Q: The target is a YD repeat-containing protein from Haladaptatus: MPHRDSDYTPLSPMATEALTHLRTRFGSSESFTYEQAGRVLREHDIESVLVDDLLETLLLRGYLYEVGDNLRITD

The starting antibody Fv, numbered sequentially along each chain: VH: QVQLQESGPGLVKPSQTLSLTCTVSAYPNRRVYIDNWIRQHPGKGLEWIGYIRSRGRTNYNPSLKSRVTISRDTSKNQFSLKLSSVTAADTAVYYCARANQLTGLDSWGQGTTLTVSS VL: DIQMTQSPSSLSASVGDRVTITCRASQNIGIFLAWYQQKPGKVPKPLIYSASKLQSGVPSRFSGSGSGTDFTLTISSLQPEDVATYFCHQSYSSSWTFGAGTKLELK

The two are predicted to dock like this:
Amino acid sequence: MPHRDSDYTPLSPMATEALTHLRTRFGSSESFTYEQAGRVLREHDIESVLVDDLLETLLLRGYLYEVGDNLRITD
Amino acid sequence: QVQLQESGPGLVKPSQTLSLTCTVSAYPNRRVYIDNWIRQHPGKGLEWIGYIRSRGRTNYNPSLKSRVTISRDTSKNQFSLKLSSVTAADTAVYYCARANQLTGLDSWGQGTTLTVSS
Amino acid sequence: DIQMTQSPSSLSASVGDRVTITCRASQNIGIFLAWYQQKPGKVPKPLIYSASKLQSGVPSRFSGSGSGTDFTLTISSLQPEDVATYFCHQSYSSSWTFGAGTKLELK
Repeated sequence: MPHRDSDYTPLSPMATEALTHLRTRFGSSESFTYEQAGRVLREHDIESVLVDDLLETLLLRGYLYEVGDNLRITD
Repeated sequence: QVQLQESGPGLVKPSQTLSLTCTVSAYPNRRVYIDNWIRQHPGKGLEWIGYIRSRGRTNYNPSLKSRVTISRDTSKNQFSLKLSSVTAADTAVYYCARANQLTGLDSWGQGTTLTVSS
Repeated sequence: DIQMTQSPSSLSASVGDRVTITCRASQNIGIFLAWYQQKPGKVPKPLIYSASKLQSGVPSRFSGSGSGTDFTLTISSLQPEDVATYFCHQSYSSSWTFGAGTKLELK
């Protein structure tokens, strides 16, 4: 079954794609940097200009959270 | 832990522009957050004025939008409210508050009273 | 704009009572709902985020439930220090909205 991170507000296709790539690369208990996240997204052909907005969306929606200067995937 | 403190003039004359500043102290420091202005008229409920996101995008209460500007000075860890053309109806306690996610306002300042009076 | 309708506007209850306060959104807001407690003369204090999650330091007698349009704040056993006005708040849309508040008093 798909993960239910936001039952009533679907992410945009681009944000969903970004989250999927991050989940494929990083474990749920793994910390990674903004630079590492950005590199993953760019390696999957997401335009650099969109990366910061996508990460902001994922953080504000609670799919990611900050720990110190690093990020983690929720759940 | 996040601490927010409002500062401003306390008293403003009708037709002037209200200017308030919120100073933010955050440990640990975060890159993504939403900083808000909220007010409460005497004996009334809470009214959201607007916010500024960490990346600078603003949104305002539609009923106030024509008079509101929210801005950020990242070098001073401050964000500000300007409300133009004030009247007695703008007399309220003004709060600044931070949300780290869209799910709630985690931290609030103590509030500052603004009175609009001739 | 998303309107948030709180019920009741005020209520009185006795120590030990189960208290229920409701909040209804004019459209589906998912779980983007929070509850705040404001005691007289004090700043609002966060209670519940993400509709049902307890803020750190909030007593376990407080709970939140609901998703979509209908939300409930419950105090399982009212204590004297729970006298306050309670506000719900939606953050789903770009224009955030508070409910009008529910004033809770002791009998």

All structures and outcomes here are computed predictions, with nothing measured in a lab.

The first trial is heavy Arg55→Gly. This CDR-H2 arginine lies against target Asp52 and Glu56 and forms salt bridges with Asp52 and Asp53. Stronger binder, weaker binder, or no change?

A: A much weaker binder, by prediction. The variant has no reliable pose, probably because glycine takes away both the reach and the positive charge that suit this acidic stretch of helix.

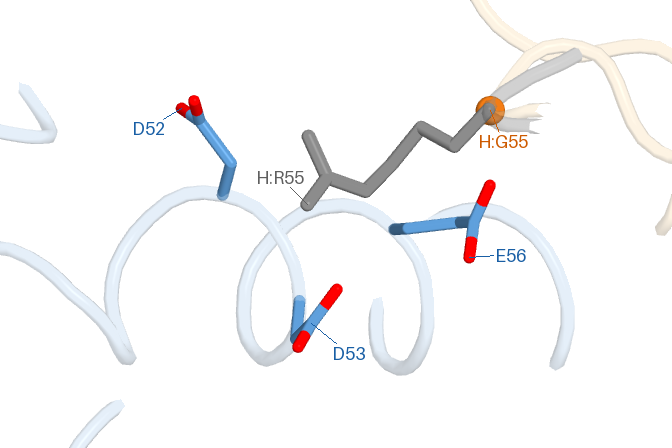
Heavy Arg55→Gly by target Asp52, Asp53 and Glu56, with the old side chain gray, the new orange and target residues blue. Only one of the repeated predictions is pictured each time, with dashes for its possible hydrogen bonds; a bond that most other predictions lack is treated as absent in the text.

Q: Heavy Asn100→Gly and Leu102→Asp change two CDR-H3 residues with no steady target contact. Do they give better affinity than the parent, meaning the best design so far?

A: No, predicted affinity is poorer, and the pose becomes uncertain. Glycine may loosen the loop, or aspartate may sit badly near the target's greasy Leu60, but the two effects cannot be separated.

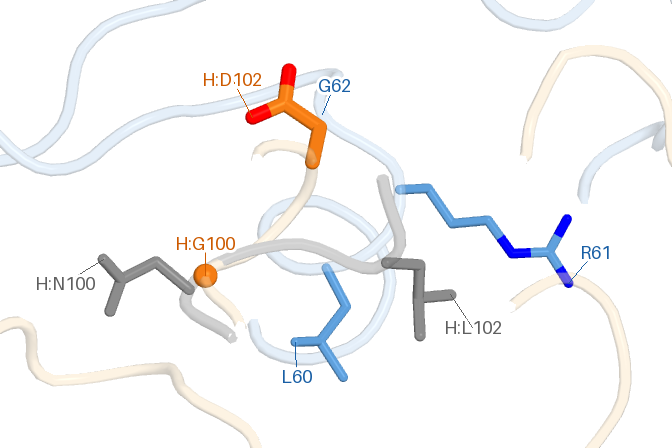
Heavy Asn100→Gly and Leu102→Asp, overlaid on the parent's pose near target Leu60, Arg61 and Gly62.

Q: Would heavy Arg55→Thr, replacing the partner of target Asp52, Asp53 and Glu56, hurt how the binder sticks?

A: Yes, it's predicted to hurt badly, again leaving no dependable pose. A short, neutral side chain apparently cannot stand in for those salt bridges.

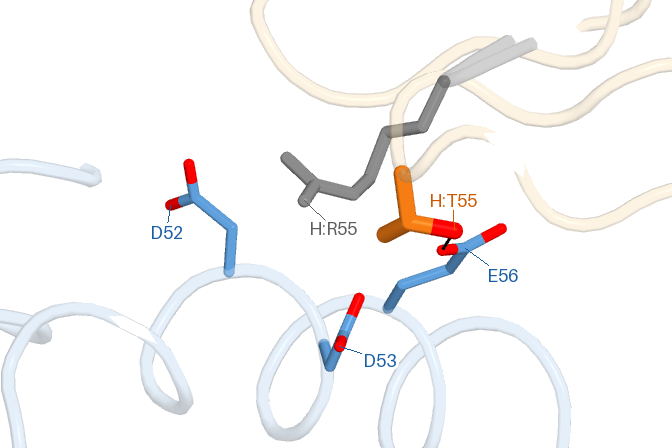
Heavy Arg55→Thr beside target Asp52, Asp53 and Glu56.

Q: Heavy Asn100→Tyr replaces that asparagine with no regular target contact. Stronger, weaker or unchanged?

A: Stronger, as modelled, so this becomes the parent. The tyrosine only grazes target Leu59 and Leu60. Its ring might shelter those leucines or steady the loop, though such faint contacts explain little.

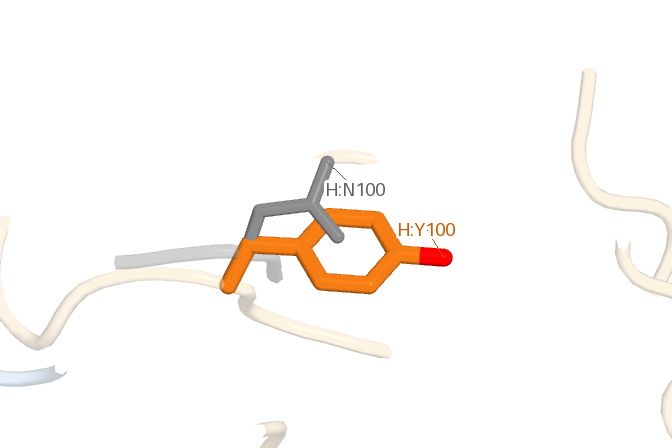
Heavy Asn100→Tyr, with no target residue close enough to draw.

Q: In CDR-L1, light Phe32 rests on target Tyr8 and Thr9. Does light Phe32→Tyr improve affinity?

A: Yes, predicted affinity is better, and the mutation is kept. The tyrosine merely brushes target Tyr8, Thr9 and Arg61, while heavy Ser54 loses its hydrogen bond to target Glu56. The added hydroxyl offers a way to bond to these polar surroundings, but the contacts here don't account for the gain.

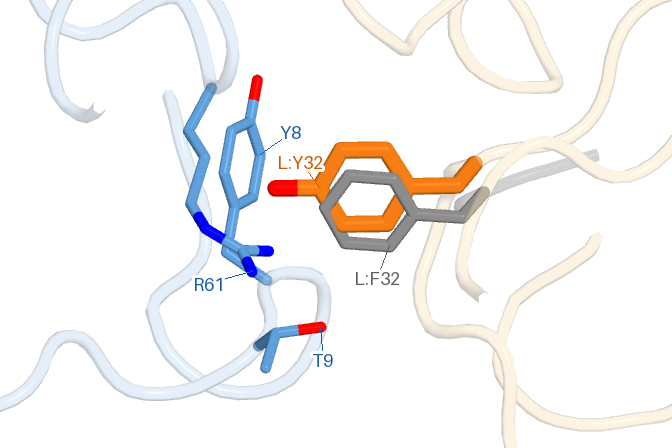
Light Phe32→Tyr with target Tyr8, Thr9 and Arg61.

Q: In CDR-H1, heavy Arg31 leans on target Tyr34, and heavy Val32 on Glu56, Leu59 and Leu60. Both hydrogen-bond to target Glu66 through their backbones. Would heavy Arg31→Phe with Val32→Phe hurt binding?

A: Yes, severely, according to the prediction. No clear pose emerges. Two bulky rings may crowd a loop that has to lie close to the target, though this trial cannot divide the blame.

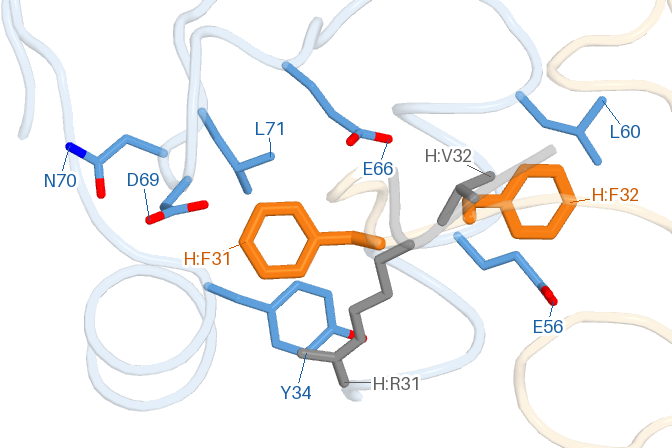
Heavy Arg31→Phe and Val32→Phe amid target Tyr34, Glu56, Leu60 and Glu66.

Q: Where does heavy Arg31→Met fall, given that arginine's contacts with target Tyr34 and Glu66: stronger, weaker or the same?

A: It is a weaker binder in the prediction. Methionine keeps the backbone bond and touches target Tyr34, Glu66 and Leu71, so lost contacts are not the explanation. The positive charge may be useful on this acidic surface.

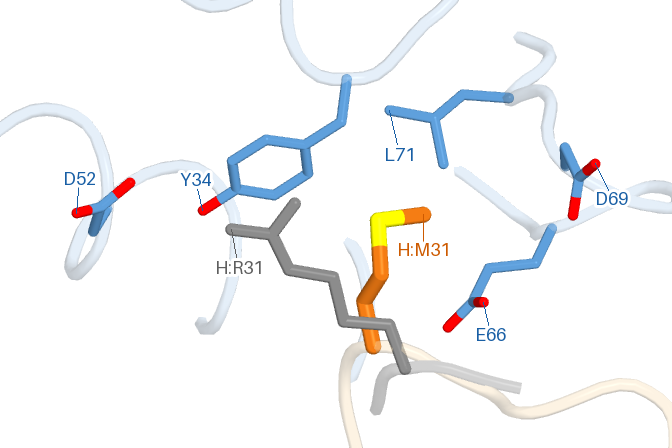
Heavy Arg31→Met near target Tyr34, Asp52, Glu66, Asp69 and Leu71.

Q: Heavy Val32 sits on target Glu56, Leu59 and Leu60, its backbone bonded to Glu66. Does heavy Val32→Met beat the parent's affinity?

A: No, computed affinity is far poorer. Methionine reaches the same helix residues, and light Tyr32 gains a hydrogen bond to the backbone of target Arg61, but the bond from heavy position 32 to Glu66 disappears. The longer side chain probably pushes the loop out of place.

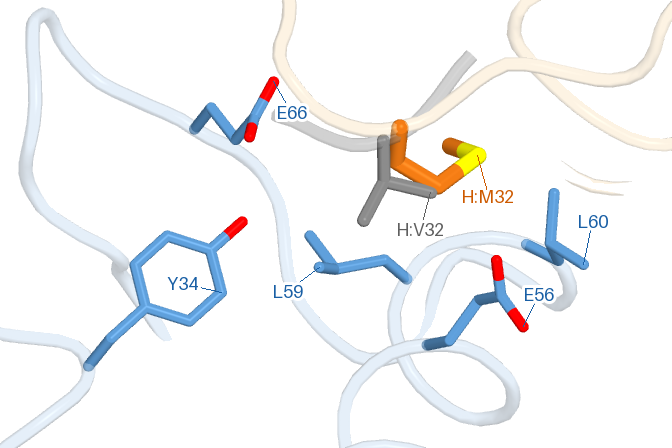
Heavy Val32→Met among target Tyr34, Glu56, Leu59, Leu60 and Glu66.

Q: Heavy Arg57, in CDR-H2, has no lasting contact with the target. Would heavy Arg57→Thr hurt?

A: No, likely no real effect, and the parent stays. Threonine makes no steady contact either, which suggests that a positive charge counts for little when it has no partner.

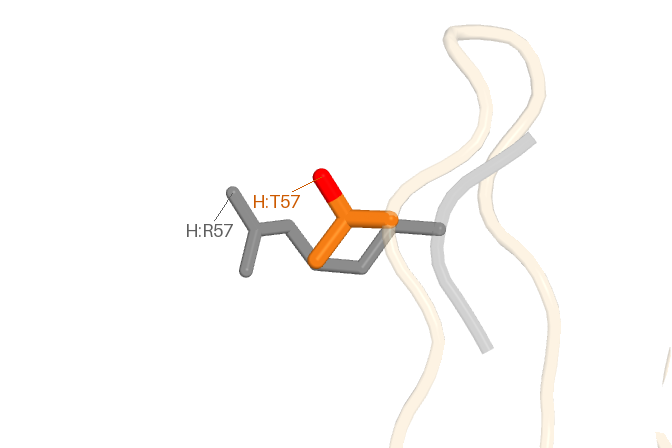
Heavy Arg57→Thr, with no target residue within drawing range.

Q: Heavy Arg53, in the same loop, forms a salt bridge with target Glu56 and lies on Leu60. Is heavy Arg53→Leu stronger, weaker or no different?

A: No change is predicted, so arginine remains. Leucine only skims Glu56 and Leu60. This salt bridge seems dispensable, perhaps because an exposed charge pair gains little over contact with water.

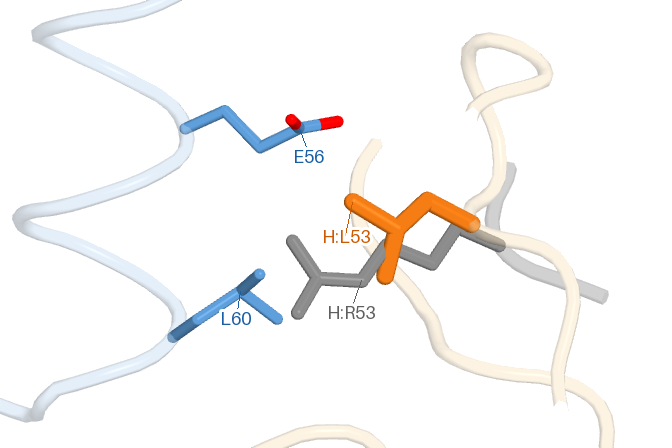
Heavy Arg53→Leu next to target Glu56 and Leu60.

Q: Does heavy Val32→Phe alone improve affinity? The valine still touches target Glu56, Leu59 and Leu60 and bonds to Glu66.

A: No, modelled affinity is poorer. The ring meets target Tyr34, Glu56 and Leu59, but the Leu60 contact and the backbone bond to Glu66 are lost. Again the site appears to lack room.

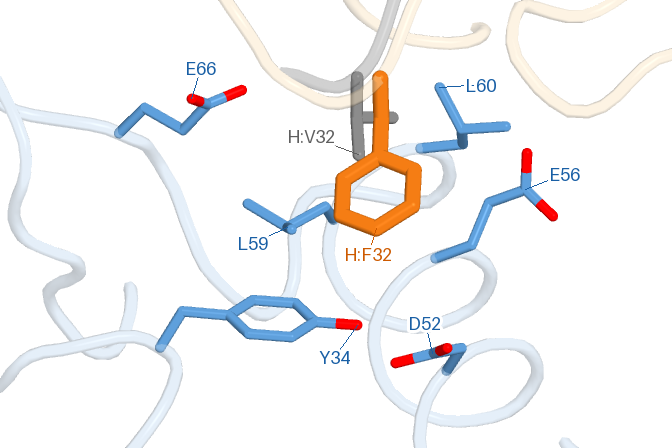
Heavy Val32→Phe with target Tyr34, Glu56, Leu59, Leu60 and Glu66.

Q: Heavy Ile34, in CDR-H1, presses on target Leu60, while light Ser94, in CDR-L3, has no steady target contact. Would heavy Ile34→Ala with light Ser94→Glu hurt?

A: No, it's predicted to help, actually, and both join the parent. Alanine scarcely reaches Leu60, and the glutamate finds no regular partner. However, CDR-H2 closes on target Glu56: heavy Arg53 packs against it, heavy Ser54 regains its hydrogen bond, and the backbone of heavy Arg55 adds another. Less bulk may let the helix settle closer, but neither mutation is tried alone, so the credit goes to the pair.

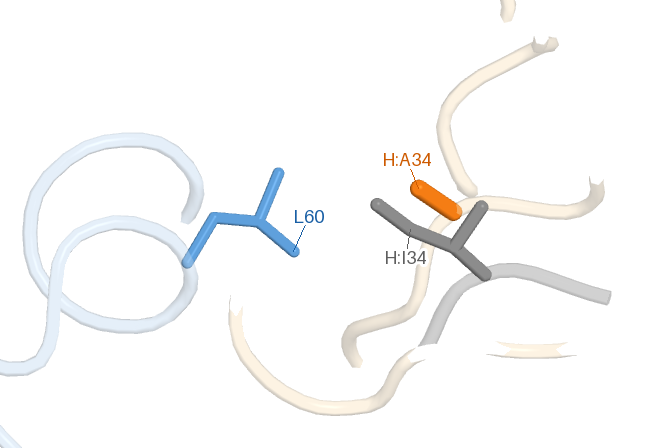
Heavy Ile34→Ala beside target Leu60.

Q: Heavy Val32→Met returns on this new parent, where valine has the same contacts with target Glu56, Leu59, Leu60 and Glu66. Stronger, weaker or unchanged?

A: Weaker, by prediction. Methionine touches target Tyr34, Glu56 and Leu59, giving up Leu60 and the backbone bond to Glu66. Heavy Arg30 gains a salt bridge with Glu66, and heavy Gln101 bonds to the backbones of target Leu59 and Leu64, yet these apparently cannot make up for valine's fit.

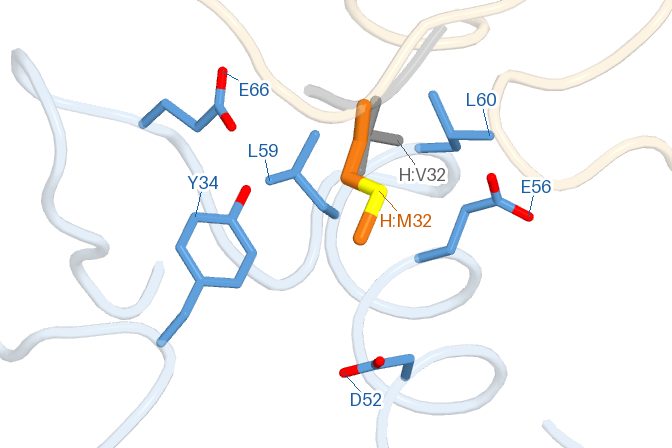
Heavy Val32→Met near target Tyr34, Asp52, Glu56, Leu59, Leu60 and Glu66.

Q: Light Ile31, in CDR-L1, makes no consistent contact with the target. Does light Ile31→Ser give better affinity?

A: No, about equal affinity is expected, and it isn't kept. Serine has no steady contact either, so this side chain probably contributes little.

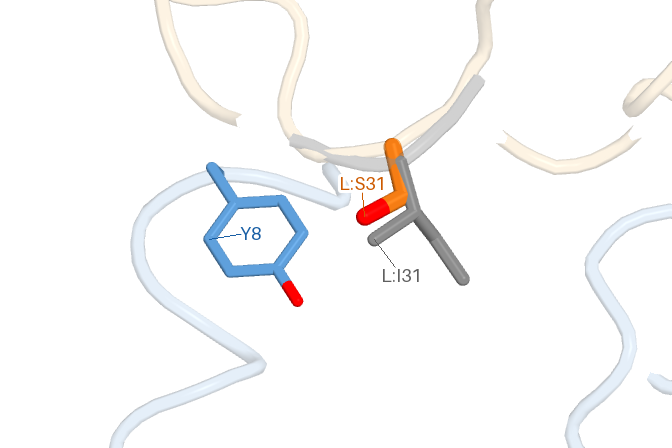
Light Ile31→Ser near target Tyr8.

Q: Heavy Arg55 now lies along target Asp52, Asp53 and Glu56, with a salt bridge to Asp52 and a backbone bond to Glu56. Would heavy Arg55→Lys hurt?

A: Yes, it's predicted to hurt. Lysine keeps the backbone bond and still touches Asp52 and Glu56, but loses the salt bridge and the Asp53 contact. Light Ile31 picks up a backbone bond with target Asp7 and contact with Tyr8. Charge alone seems insufficient: arginine's broad guanidinium group probably engages the aspartates better than lysine's amine.

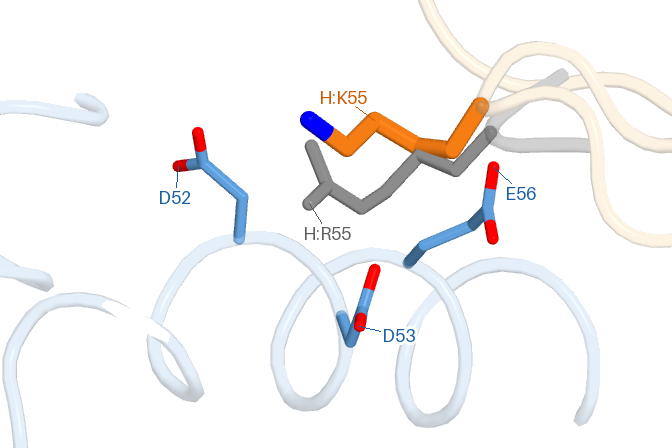
Heavy Arg55→Lys facing target Asp52, Asp53 and Glu56.

Q: Heavy Val32→Ile comes with light Tyr32→Phe. The valine holds its contacts with target Glu56, Leu59, Leu60 and Glu66, while the tyrosine now rests on target Arg61 and hydrogen-bonds to its backbone. Stronger, weaker or no change?

A: The pair makes a weaker predicted binder. Isoleucine keeps the helix contacts but not the backbone bond to Glu66. Phenylalanine touches target Pro10 and Arg61 but has no hydroxyl to bond with. Either loss could be responsible.

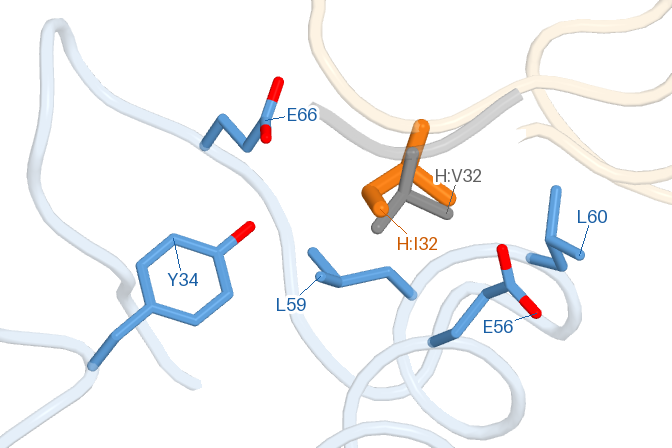
Heavy Val32→Ile among target Tyr34, Glu56, Leu59, Leu60 and Glu66.

Q: In the current parent, heavy Leu102 lies against target Leu60 and Arg61 and shares a backbone-to-backbone hydrogen bond with Leu60. Does heavy Leu102→Ser improve affinity?

A: No, predicted affinity is far poorer. Serine has no steady contact, and the pose shifts. Heavy Arg31 and Val32 lose their backbone bonds to target Glu66, and light Tyr32 stops packing on Arg61. The leucine's hydrophobic bulk seems to anchor the wider interface.

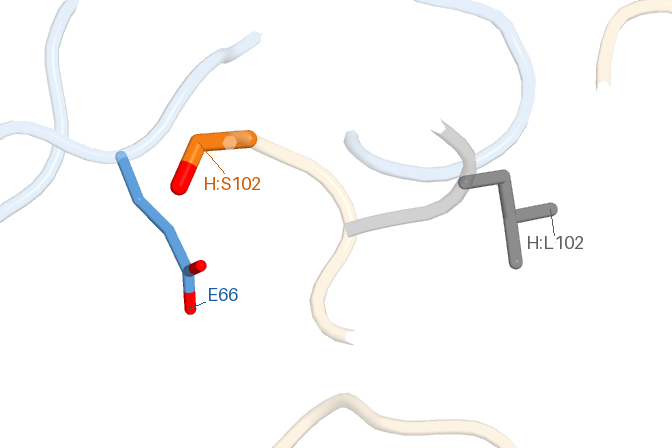
Heavy Leu102→Ser, with the parent overlaid on the variant's pose and target Glu66 drawn.

Q: Which design is best overall?

A: The one carrying heavy Ile34→Ala and Asn100→Tyr with light Phe32→Tyr and Ser94→Glu. It is predicted to bind far better than the start, with a confidently modelled interface: VH: QVQLQESGPGLVKPSQTLSLTCTVSAYPNRRVYADNWIRQHPGKGLEWIGYIRSRGRTNYNPSLKSRVTISRDTSKNQFSLKLSSVTAADTAVYYCARAYQLTGLDSWGQGTTLTVSS VL: DIQMTQSPSSLSASVGDRVTITCRASQNIGIYLAWYQQKPGKVPKPLIYSASKLQSGVPSRFSGSGSGTDFTLTISSLQPEDVATYFCHQSYSESWTFGAGTKLELK

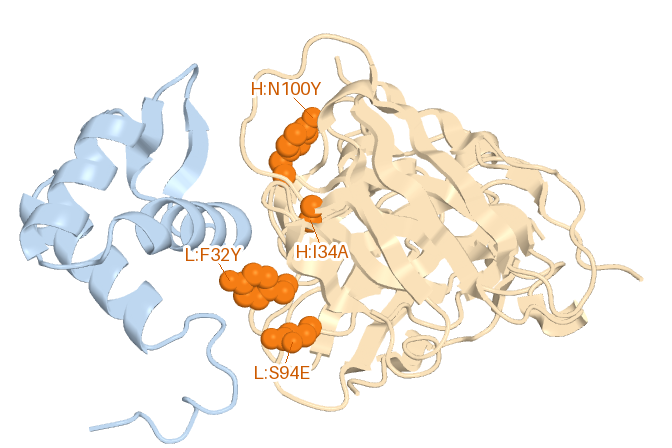
The final complex, with the target pale blue, the binder pale orange and the mutated side chains as orange spheres.

Q: What does this target want from a binder?

A: The predictions favor a close fit along the target helix from Asp52 to Arg61. Its acidic end suits arginine at heavy 55, with heavy Ser54 bonding to Glu56. Its hydrophobic Leu59 and Leu60 suit a compact valine at heavy 32, with leucine at heavy 102 covering Leu60 and Arg61. Heavy Arg31 rests on target Tyr34 and, with heavy Val32, holds Glu66 through backbone bonds. Target Arg61 takes hydrogen bonds from light Tyr32 and the backbones of light Ser91 and Tyr92.

Tyrosine is also favored at heavy 100, as is heavy Ala34 paired with light Glu94, though these make little or no direct contact. Heavy 53, heavy 57 and light 31 tolerate the replacements tried. The predictions argue against enlarging heavy Val32, replacing heavy Arg31 with a hydrophobic residue, making heavy Leu102 small and polar, or exchanging heavy Arg55, even for lysine.